An antibody Fv against a muconolactone Delta-isomerase family protein

The most distinctive residue of this site is an aspartate, a negative charge set in a short helix between an isoleucine and a phenylalanine. It belongs to a muconolactone Delta-isomerase family protein from Flammeovirgaceae, and the sequence used here may be just one domain of that protein.

Target: MNYYMVDINLHREQSQNFKELIPKQKSFFHRLMHEGKILDYALSLDKSKIWISFSARSEKEVSDIISKFPLIDFFEVDVHPLAFQNRMNVLIPKVSLN

Starting Fv: VH: EVQLVESGGGLVQPGGSLRLSCAASGFDLEYRRIHWVRQAPGKGLEWVASIRSFTDSTSYADSVKGRFTISADTSKNTAYLQMNSLRAEDTAVYYCARQATLEGRKITFYGALEYWGQGTLVTVSS VL: DIQMTQSPSSLSASVGDRVTITCRASQSIKRNLAWYQQKPGKAPKLLIYSASKLQSGVPSRFSGSRSGTDFTLTISSLQPEDFATYYCQQSNRGGPWTFGQGTKVEIK

The predicted pose of the binder on its target:
Amino acid sequence: MNYYMVDINLHREQSQNFKELIPKQKSFFHRLMHEGKILDYALSLDKSKIWISFSARSEKEVSDIISKFPLIDFFEVDVHPLAFQNRMNVLIPKVSLN
Amino acid sequence: EVQLVESGGGLVQPGGSLRLSCAASGFDLEYRRIHWVRQAPGKGLEWVASIRSFTDSTSYADSVKGRFTISADTSKNTAYLQMNSLRAEDTAVYYCARQATLEGRKITFYGALEYWGQGTLVTVSS
Amino acid sequence: DIQMTQSPSSLSASVGDRVTITCRASQSIKRNLAWYQQKPGKAPKLLIYSASKLQSGVPSRFSGSRSGTDFTLTISSLQPEDFATYYCQQSNRGGPWTFGQGTKVEIK
Repeated sequence: MNYYMVDINLHREQSQNFKELIPKQKSFFHRLMHEGKILDYALSLDKSKIWISFSARSEKEVSDIISKFPLIDFFEVDVHPLAFQNRMNVLIPKVSLN
Repeated sequence: EVQLVESGGGLVQPGGSLRLSCAASGFDLEYRRIHWVRQAPGKGLEWVASIRSFTDSTSYADSVKGRFTISADTSKNTAYLQMNSLRAEDTAVYYCARQATLEGRKITFYGALEYWGQGTLVTVSS
Repeated sequence: DIQMTQSPSSLSASVGDRVTITCRASQSIKRNLAWYQQKPGKAPKLLIYSASKLQSGVPSRFSGSRSGTDFTLTISSLQPEDFATYYCQQSNRGGPWTFGQGTKVEIK
């Protein structure tokens, strides 16, 4: 498994089409989080940038997933392979302690 | 080897209907935006409609709204243009085309048409 | 709708000439403009996307630029195979898209 930081510039619009795609994009992110492909994501305060941590087998897998994003027409995406990624130790009760 | 092949053109009377097909190969049509662009004999290019079937996102030129419907059957990897209430000014070669992408570490869909079919002729004449 | 006014409608030029074709948008389209080449009986071929980005496989004698709502396609040294009609196309906000009227380039 390899790790990638994905940097997205979001070109927001006031169109109804854009607004209708937002919930579809959120659902797509949450599906990918459930599948373990996205570890987390964040939106900038001005809502113009998204950062996504990916866990994937290859850059090709990352780009294939991203190409299917509902909002892809409004994204400019940069993919950065990571040497490592350290995360805060989350106290999830006890699944791994069994 | 992305390919787009149009079919279904022909001669039709004014007020009639015709359905064009755009068979895609070398990519999954569901996740790419497909466009129809037409060209009247001896005239310029005119954008007609687009669809991205994964999101049910469609758009139409004002000249065809209410008369034309773009759709796709993802199981057949094929897009369609249903043309109703045809008029003489709808006479044209109809092209289907796929919207361009930049892939790799930089991924962006551009507002450009990279792959085009050969076109299919629709003639609306009494 | 965004109108694309393309000029000239036609031009004649000699091999080796620098050719310039202009397209003006009726309102801001940022960099959402593409240029196409079309030869008789053929589908259009993408030359330039995002106003100035050269499509893969297109000769470097083709270039695009933007100044506000004015867009320019330049052929730095016209070749015999560049006899064609050229179209600009805007794509602001995913549609509706519009094409310019076309510019026929005749070699003479």

All the structures and binding effects that follow are predicted by computation, and none has been measured. Binder residues are marked HC or LC for heavy or light chain, numbered sequentially along each chain rather than by an antibody scheme. Unmarked residues are the target's. Each trial is made on, and compared with, the parent, meaning the best design so far.

That aspartate is Asp73, and in the starting model it forms a salt bridge with HC Arg33 of CDR-H1. CDR-H2 lies against the helix bearing Leu21, Lys24 and Phe28 and the loop at Phe69 and Pro70. CDR-H3 runs along a target strand, pairing its backbone with Val77 and Val79.

The first trial is HC Arg52→Gly/Ile107→Thr. The arginine hydrogen-bonds to the backbone of Phe69, while the isoleucine rests against Ser63, Ile66 and Val77 and pairs with the Val77 backbone. These substitutions likely make the Fv a much looser binder than the parent. The variant has no reliable docked position. It gives up a hydrogen-bond donor in one place and nonpolar bulk in another, and either loss could be responsible.

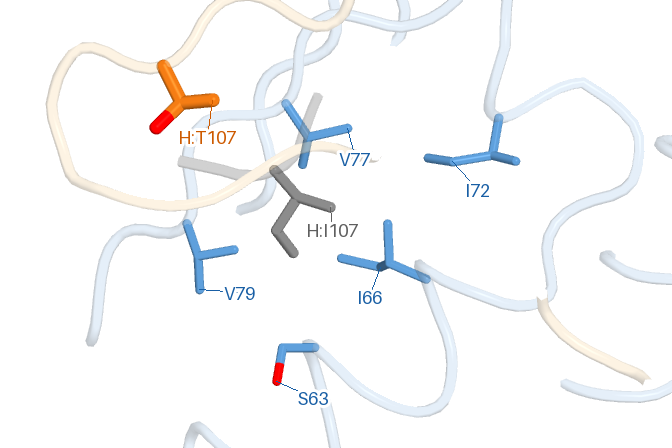
HC Ile107→Thr, with the variant laid onto the parent's pose, near Ser63, Ile66 and Val77; old side chains are gray, new ones orange and target residues blue. In every panel, a dashed line is a polar contact in that particular model; the text follows the consensus of the predictions, so the two can differ.

Next is LC Arg93→Gly, at a CDR-L3 residue that only grazes Glu13. Against the target, this variant is predicted to perform worse than the parent, and its placement becomes uncertain. So slight a contact hardly explains that. The arginine may offer favorable charge near Glu13 and Asp73, or a glycine ahead of two others may leave the loop too flexible.

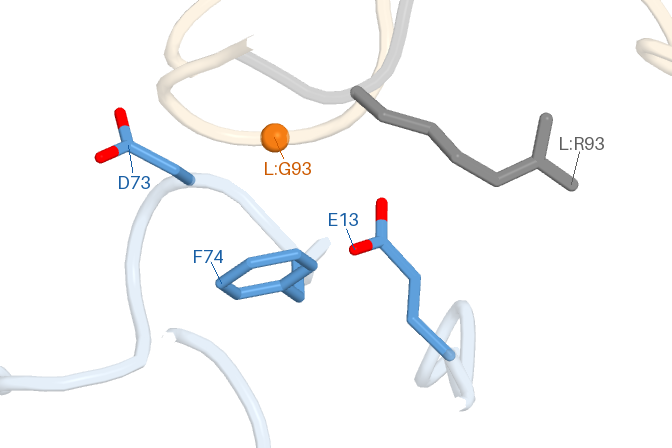
LC Arg93→Gly, shown with Glu13, Asp73 and Phe74.

LC Gly94→Asn changes the adjacent position, which has no persistent contact with the target. With this substitution, the target is expected to find the Fv a tighter partner. The asparagine hydrogen-bonds to Glu13, Ser15 and Asn17. An amide can both donate and accept, which probably suits this polar patch, and a glycine has no side chain to reach it. The variant becomes the parent.

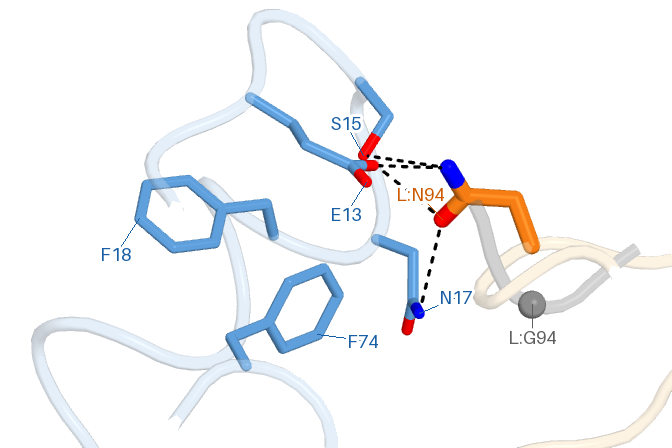
LC Gly94→Asn, shown with Glu13, Ser15 and Asn17.

LC Asn94→Asp swaps that amide, with its bonds to Glu13, Ser15 and Asn17, for a carboxylate. The computed affinity stays about where it is. The aspartate still bonds to Ser15 and Asn17 and lies against Glu13, Ser15 and Phe74, but it brings a like charge close to Glu13. The added packing may offset the repulsion. The parent keeps its asparagine.

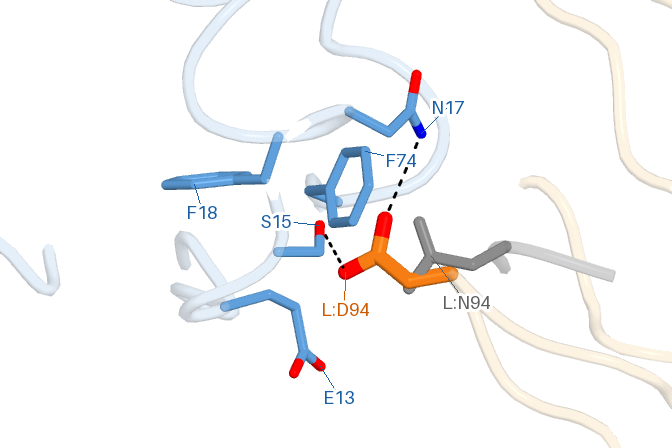
LC Asn94→Asp, shown with Glu13, Ser15, Asn17 and Phe74.

HC Phe109→Gly removes a CDR-H3 ring that leans on Asp73. This likely makes the Fv a looser binder than the parent. The glycine merely brushes Ile72, Asp73 and Phe75, and LC Asn94 loses its bond to Ser15. Presumably the ring fills space against the target and helps hold neighboring loops in place.

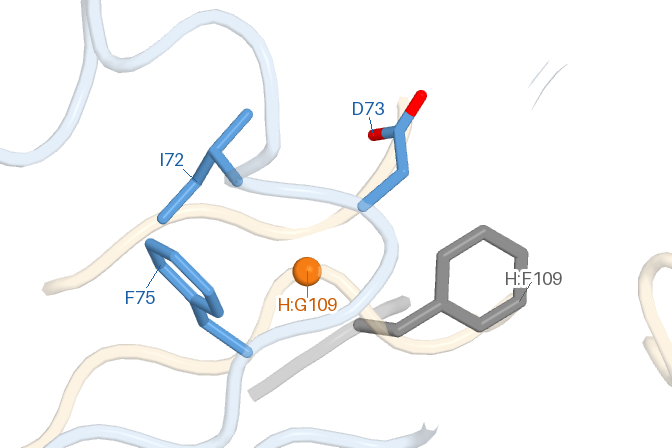
HC Phe109→Gly, shown with Ile72, Asp73 and Phe75.

HC Gly104→Pro alters a residue in the same loop that has only a glancing contact with Ser63. The variant is predicted to perform far worse than the parent, and no dependable pose emerges. The likely cause lies in the backbone. Glycine can adopt angles that proline cannot, and this one sits just before the stretch that pairs with the target strand.

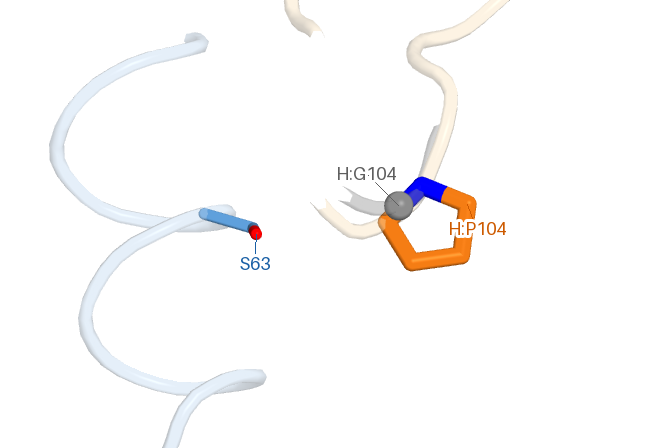
HC Gly104→Pro, shown with Ser63.

In CDR-H2, HC Thr55→Asp replaces a residue that sits against Leu21 and Pro70 and hydrogen-bonds through its backbone to Lys24. The target should find this Fv a far looser partner, according to the prediction, and the model cannot place it with any certainty. Although Lys24 is close, the side chain faces nonpolar neighbors, where a carboxylate would probably shed water with little in return.

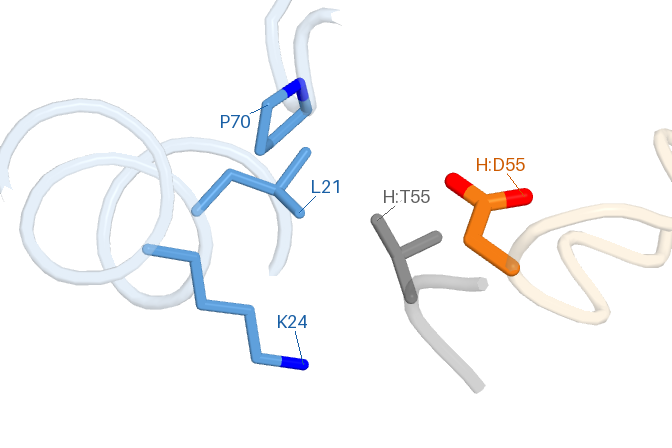
HC Thr55→Asp, shown with Leu21, Lys24 and Pro70.

The next trial is HC Arg32→Gly/Arg52→Ile. HC Arg32 scarcely reaches Ser67, whereas HC Arg52 in this parent hydrogen-bonds to the backbone of Ser67, Lys68, Phe69 and Pro70. Predicted affinity drops sharply, and the binding mode is left unresolved. A guanidinium group is well suited to the carbonyls exposed at the end of a helix, and isoleucine cannot bond to them. That is a plausible cause, though the new glycine could also unsettle CDR-H1.

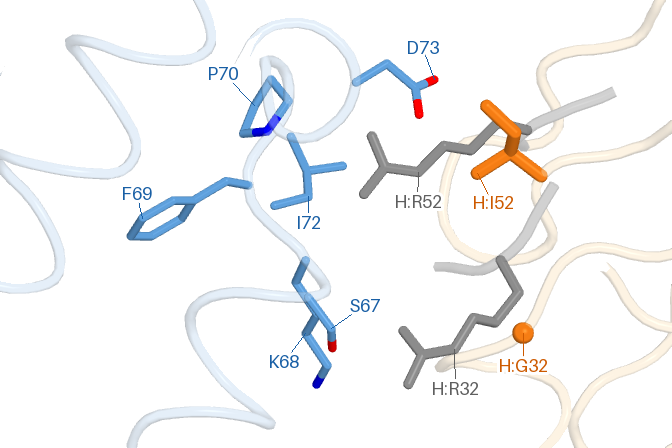
HC Arg32→Gly/Arg52→Ile, shown with Ser67, Lys68, Phe69 and Pro70.

HC Phe54→Asp/Thr55→Ser changes adjacent residues. The phenylalanine covers Phe28 and Pro70, and the threonine touches Leu21 and Pro70, with its backbone bonded to Lys24. Together the substitutions likely make a much looser binder than the parent, and no trustworthy complex results. Trading a ring for a charge and dropping a methyl group both seem ill suited to this hydrophobic patch, but their shares cannot be separated.

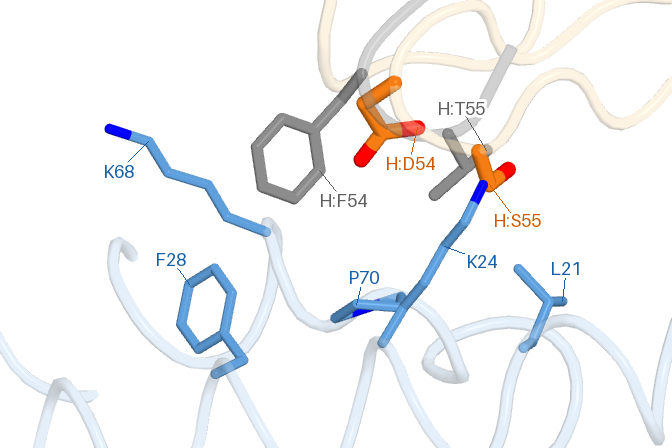
HC Phe54→Asp/Thr55→Ser, shown with Leu21, Lys24, Phe28 and Pro70.

LC Asn94→Arg puts a positive charge in place of the amide that bonds to Glu13, Ser15 and Asn17. This variant is computed to perform worse than the parent. The arginine lies against Glu13 without forming a salt bridge, and the hydrogen bonds are gone. Since asparagine and aspartate fare alike here, a short polar side chain appears to matter more than complementary charge.

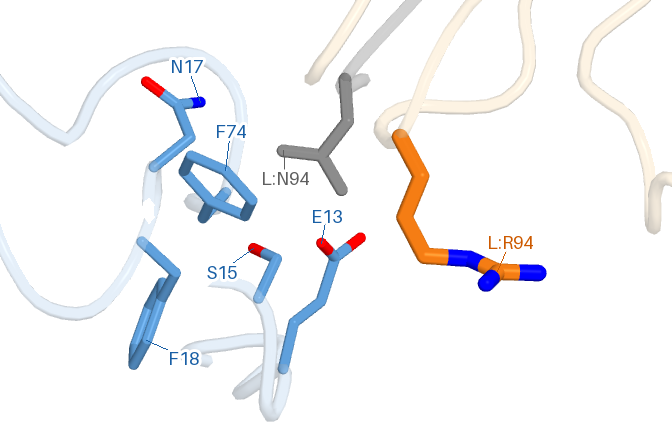
LC Asn94→Arg, shown with Glu13, Ser15 and Asn17.

HC Lys106→His/Ile107→Phe acts on the strand-pairing segment. The lysine forms a salt bridge with Asp78, and the isoleucine contacts Ile66 and Val77 while pairing with the Val77 backbone. The target is predicted to find this Fv a tighter partner. The histidine hydrogen-bonds to Glu76 and Asp78, and the phenylalanine keeps the backbone pairing and spreads over Ser63, Val77 and Val79. Elsewhere, HC Gln99 gains a bond to Asp73 and LC Asn94 loses its bond to Ser15. The pair probably suits a strand whose acidic and nonpolar side chains alternate, though neither substitution can be credited alone. Both are carried forward in the new parent.

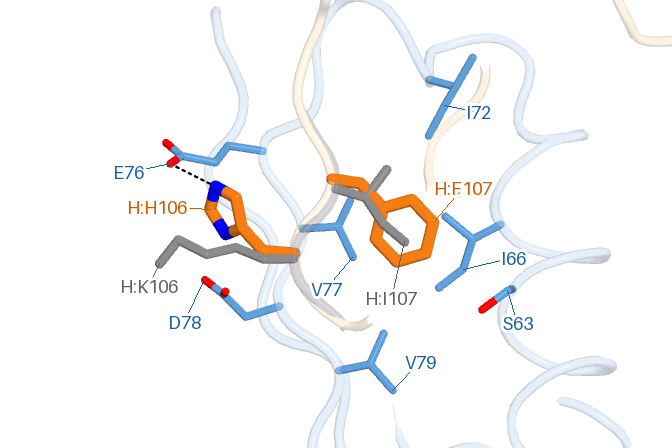
HC Lys106→His/Ile107→Phe, shown with Ser63, Glu76, Val77, Asp78 and Val79.

HC Arg52→His/Phe109→Leu alters the arginine bonded to the backbone from Ser67 to Pro70 and the ring resting on Asp73. Modelled affinity falls steeply, and the Fv finds no convincing position on the target. Histidine is probably too short to reproduce the arginine's bonds, and leucine lacks the flat ring. Every variant so far that replaces HC Arg52 fares much worse, but each carries a second substitution, so the case against changing it is circumstantial.

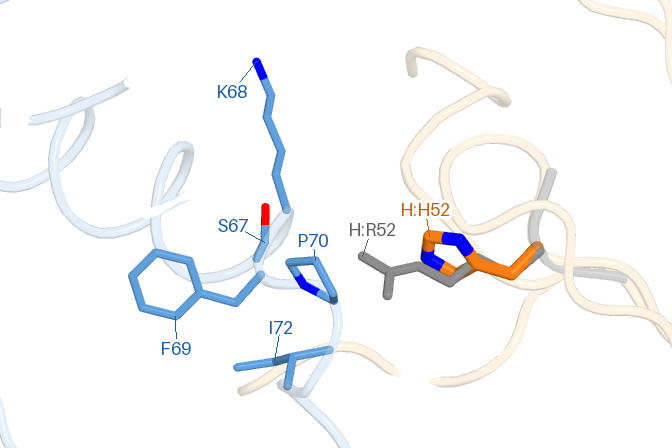
HC Arg52→His, with the variant laid onto the parent's pose, near Ser67, Lys68, Phe69 and Pro70.

HC Phe109→Tyr adds just a hydroxyl to the ring that lies on Asp73. It likely makes the Fv a looser binder than the parent. The tyrosine still sits on Asp73, but HC His106 loses its bond to Glu76, LC Arg93 its packing against Asp73, and LC Asn94 its bond to Asn17. Taken with the glycine result, this suggests a close-fitting space, where either removing the ring or extending it shifts the surrounding loops.

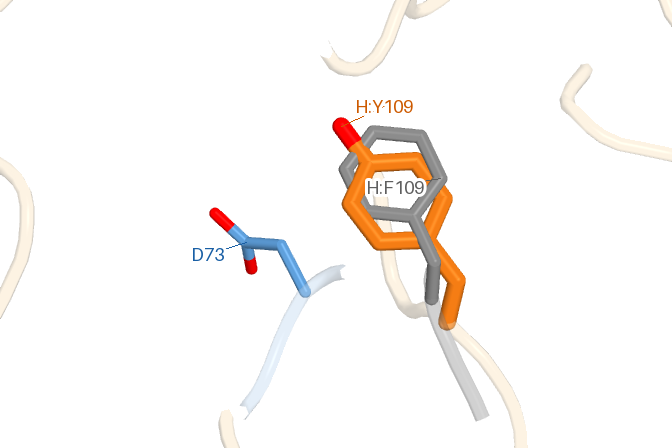
HC Phe109→Tyr, shown with Asp73.

HC Arg33→Trp replaces the original salt-bridge partner of Asp73, which in the current parent makes only marginal contact with it. The variant is predicted to perform far better than the parent. The tryptophan hydrogen-bonds to Asp73, presumably through its indole NH. HC Asp56 gains a salt bridge with Lys24, HC Thr101 settles against Ser67 and HC Leu102 against Ile66, while HC His106 loses its bond to Glu76 and HC Phe107 its packing on Val77. Changes this widespread suggest that the rigid ring helps reseat the heavy-chain loops as well as supplying a donor. This variant becomes the parent.

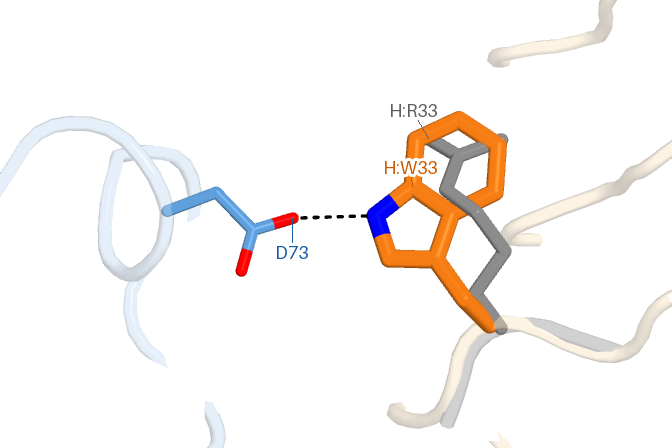
HC Arg33→Trp, shown with Asp73.

HC Gln99→Arg/LC Arg93→Leu changes two more neighbors of Asp73. The glutamine hydrogen-bonds to it, and the light-chain arginine now lies against His11, Asp73 and Phe74 and bonds to the Asp73 backbone. With these substitutions, the target is expected to find the Fv a looser partner. HC Arg99 forms a salt bridge with Asp73, but LC Leu93 retains only packing on that residue. HC Arg32 gains a bond to Ser67, and HC Phe107 shifts from Ile72 to Ile66 and Val77, while HC Thr101 leaves Ser67 and HC Leu102 leaves Ser63. Losing LC Arg93 may be the cost, as the earlier glycine variant would suggest, but the pair does not isolate it. The parent stands.

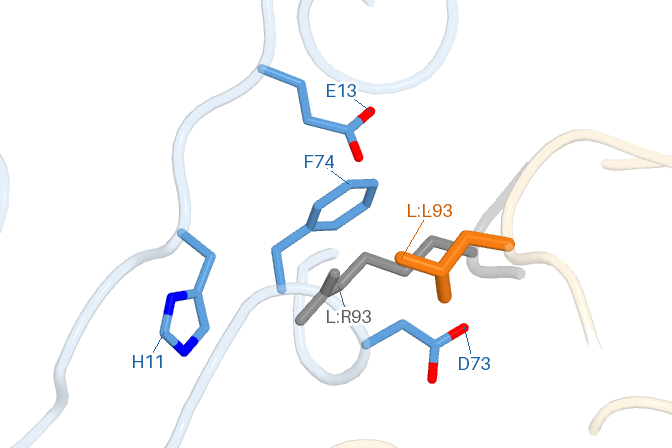
LC Arg93→Leu, shown with His11, Glu13, Asp73 and Phe74.

The best design overall therefore carries HC Arg33→Trp/Lys106→His/Ile107→Phe and LC Gly94→Asn. Its interface is modelled with confidence, and it is predicted to bind far better than the starting Fv.

Final Fv: VH: EVQLVESGGGLVQPGGSLRLSCAASGFDLEYRWIHWVRQAPGKGLEWVASIRSFTDSTSYADSVKGRFTISADTSKNTAYLQMNSLRAEDTAVYYCARQATLEGRHFTFYGALEYWGQGTLVTVSS VL: DIQMTQSPSSLSASVGDRVTITCRASQSIKRNLAWYQQKPGKAPKLLIYSASKLQSGVPSRFSGSRSGTDFTLTISSLQPEDFATYYCQQSNRNGPWTFGQGTKVEIK

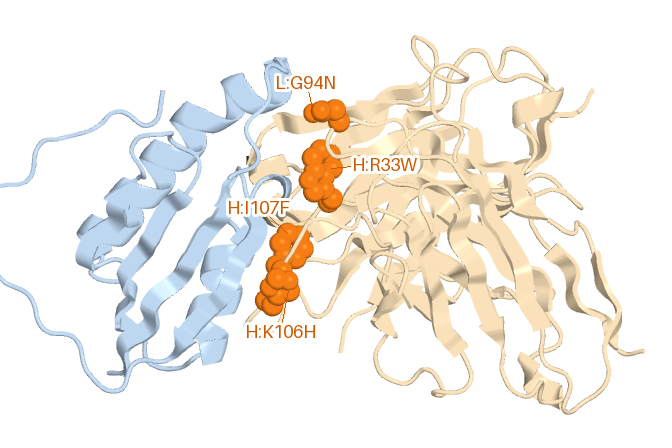
The whole final complex, with the target pale blue, the binder pale orange and side chains that differ from the start as orange spheres.

Around Asp73, the predictions favor neutral donors and a close fit: tryptophan at HC 33, glutamine at HC 99 and phenylalanine at HC 109, with LC Arg93 reaching the backbone. Along the strand from Glu76 to Val79, they favor backbone pairing, with HC Arg105 bridging to Glu59, histidine and phenylalanine together at HC 106 and 107, and glycine kept at HC 104. The backbone from Ser67 to Pro70 appears to want HC Arg52, and the patch of Leu21, Phe28 and Pro70 wants the nonpolar surfaces of HC Phe54 and Thr55. Ser15 and Asn17 are best met by a short polar residue at LC 94.

The predictions disfavor acidic side chains on that hydrophobic patch, proline at HC 104, glycine or tyrosine at HC 109, the loss of LC Arg93, and arginine at LC 94. They also give little reason to add a positive charge simply because an acidic target residue is nearby.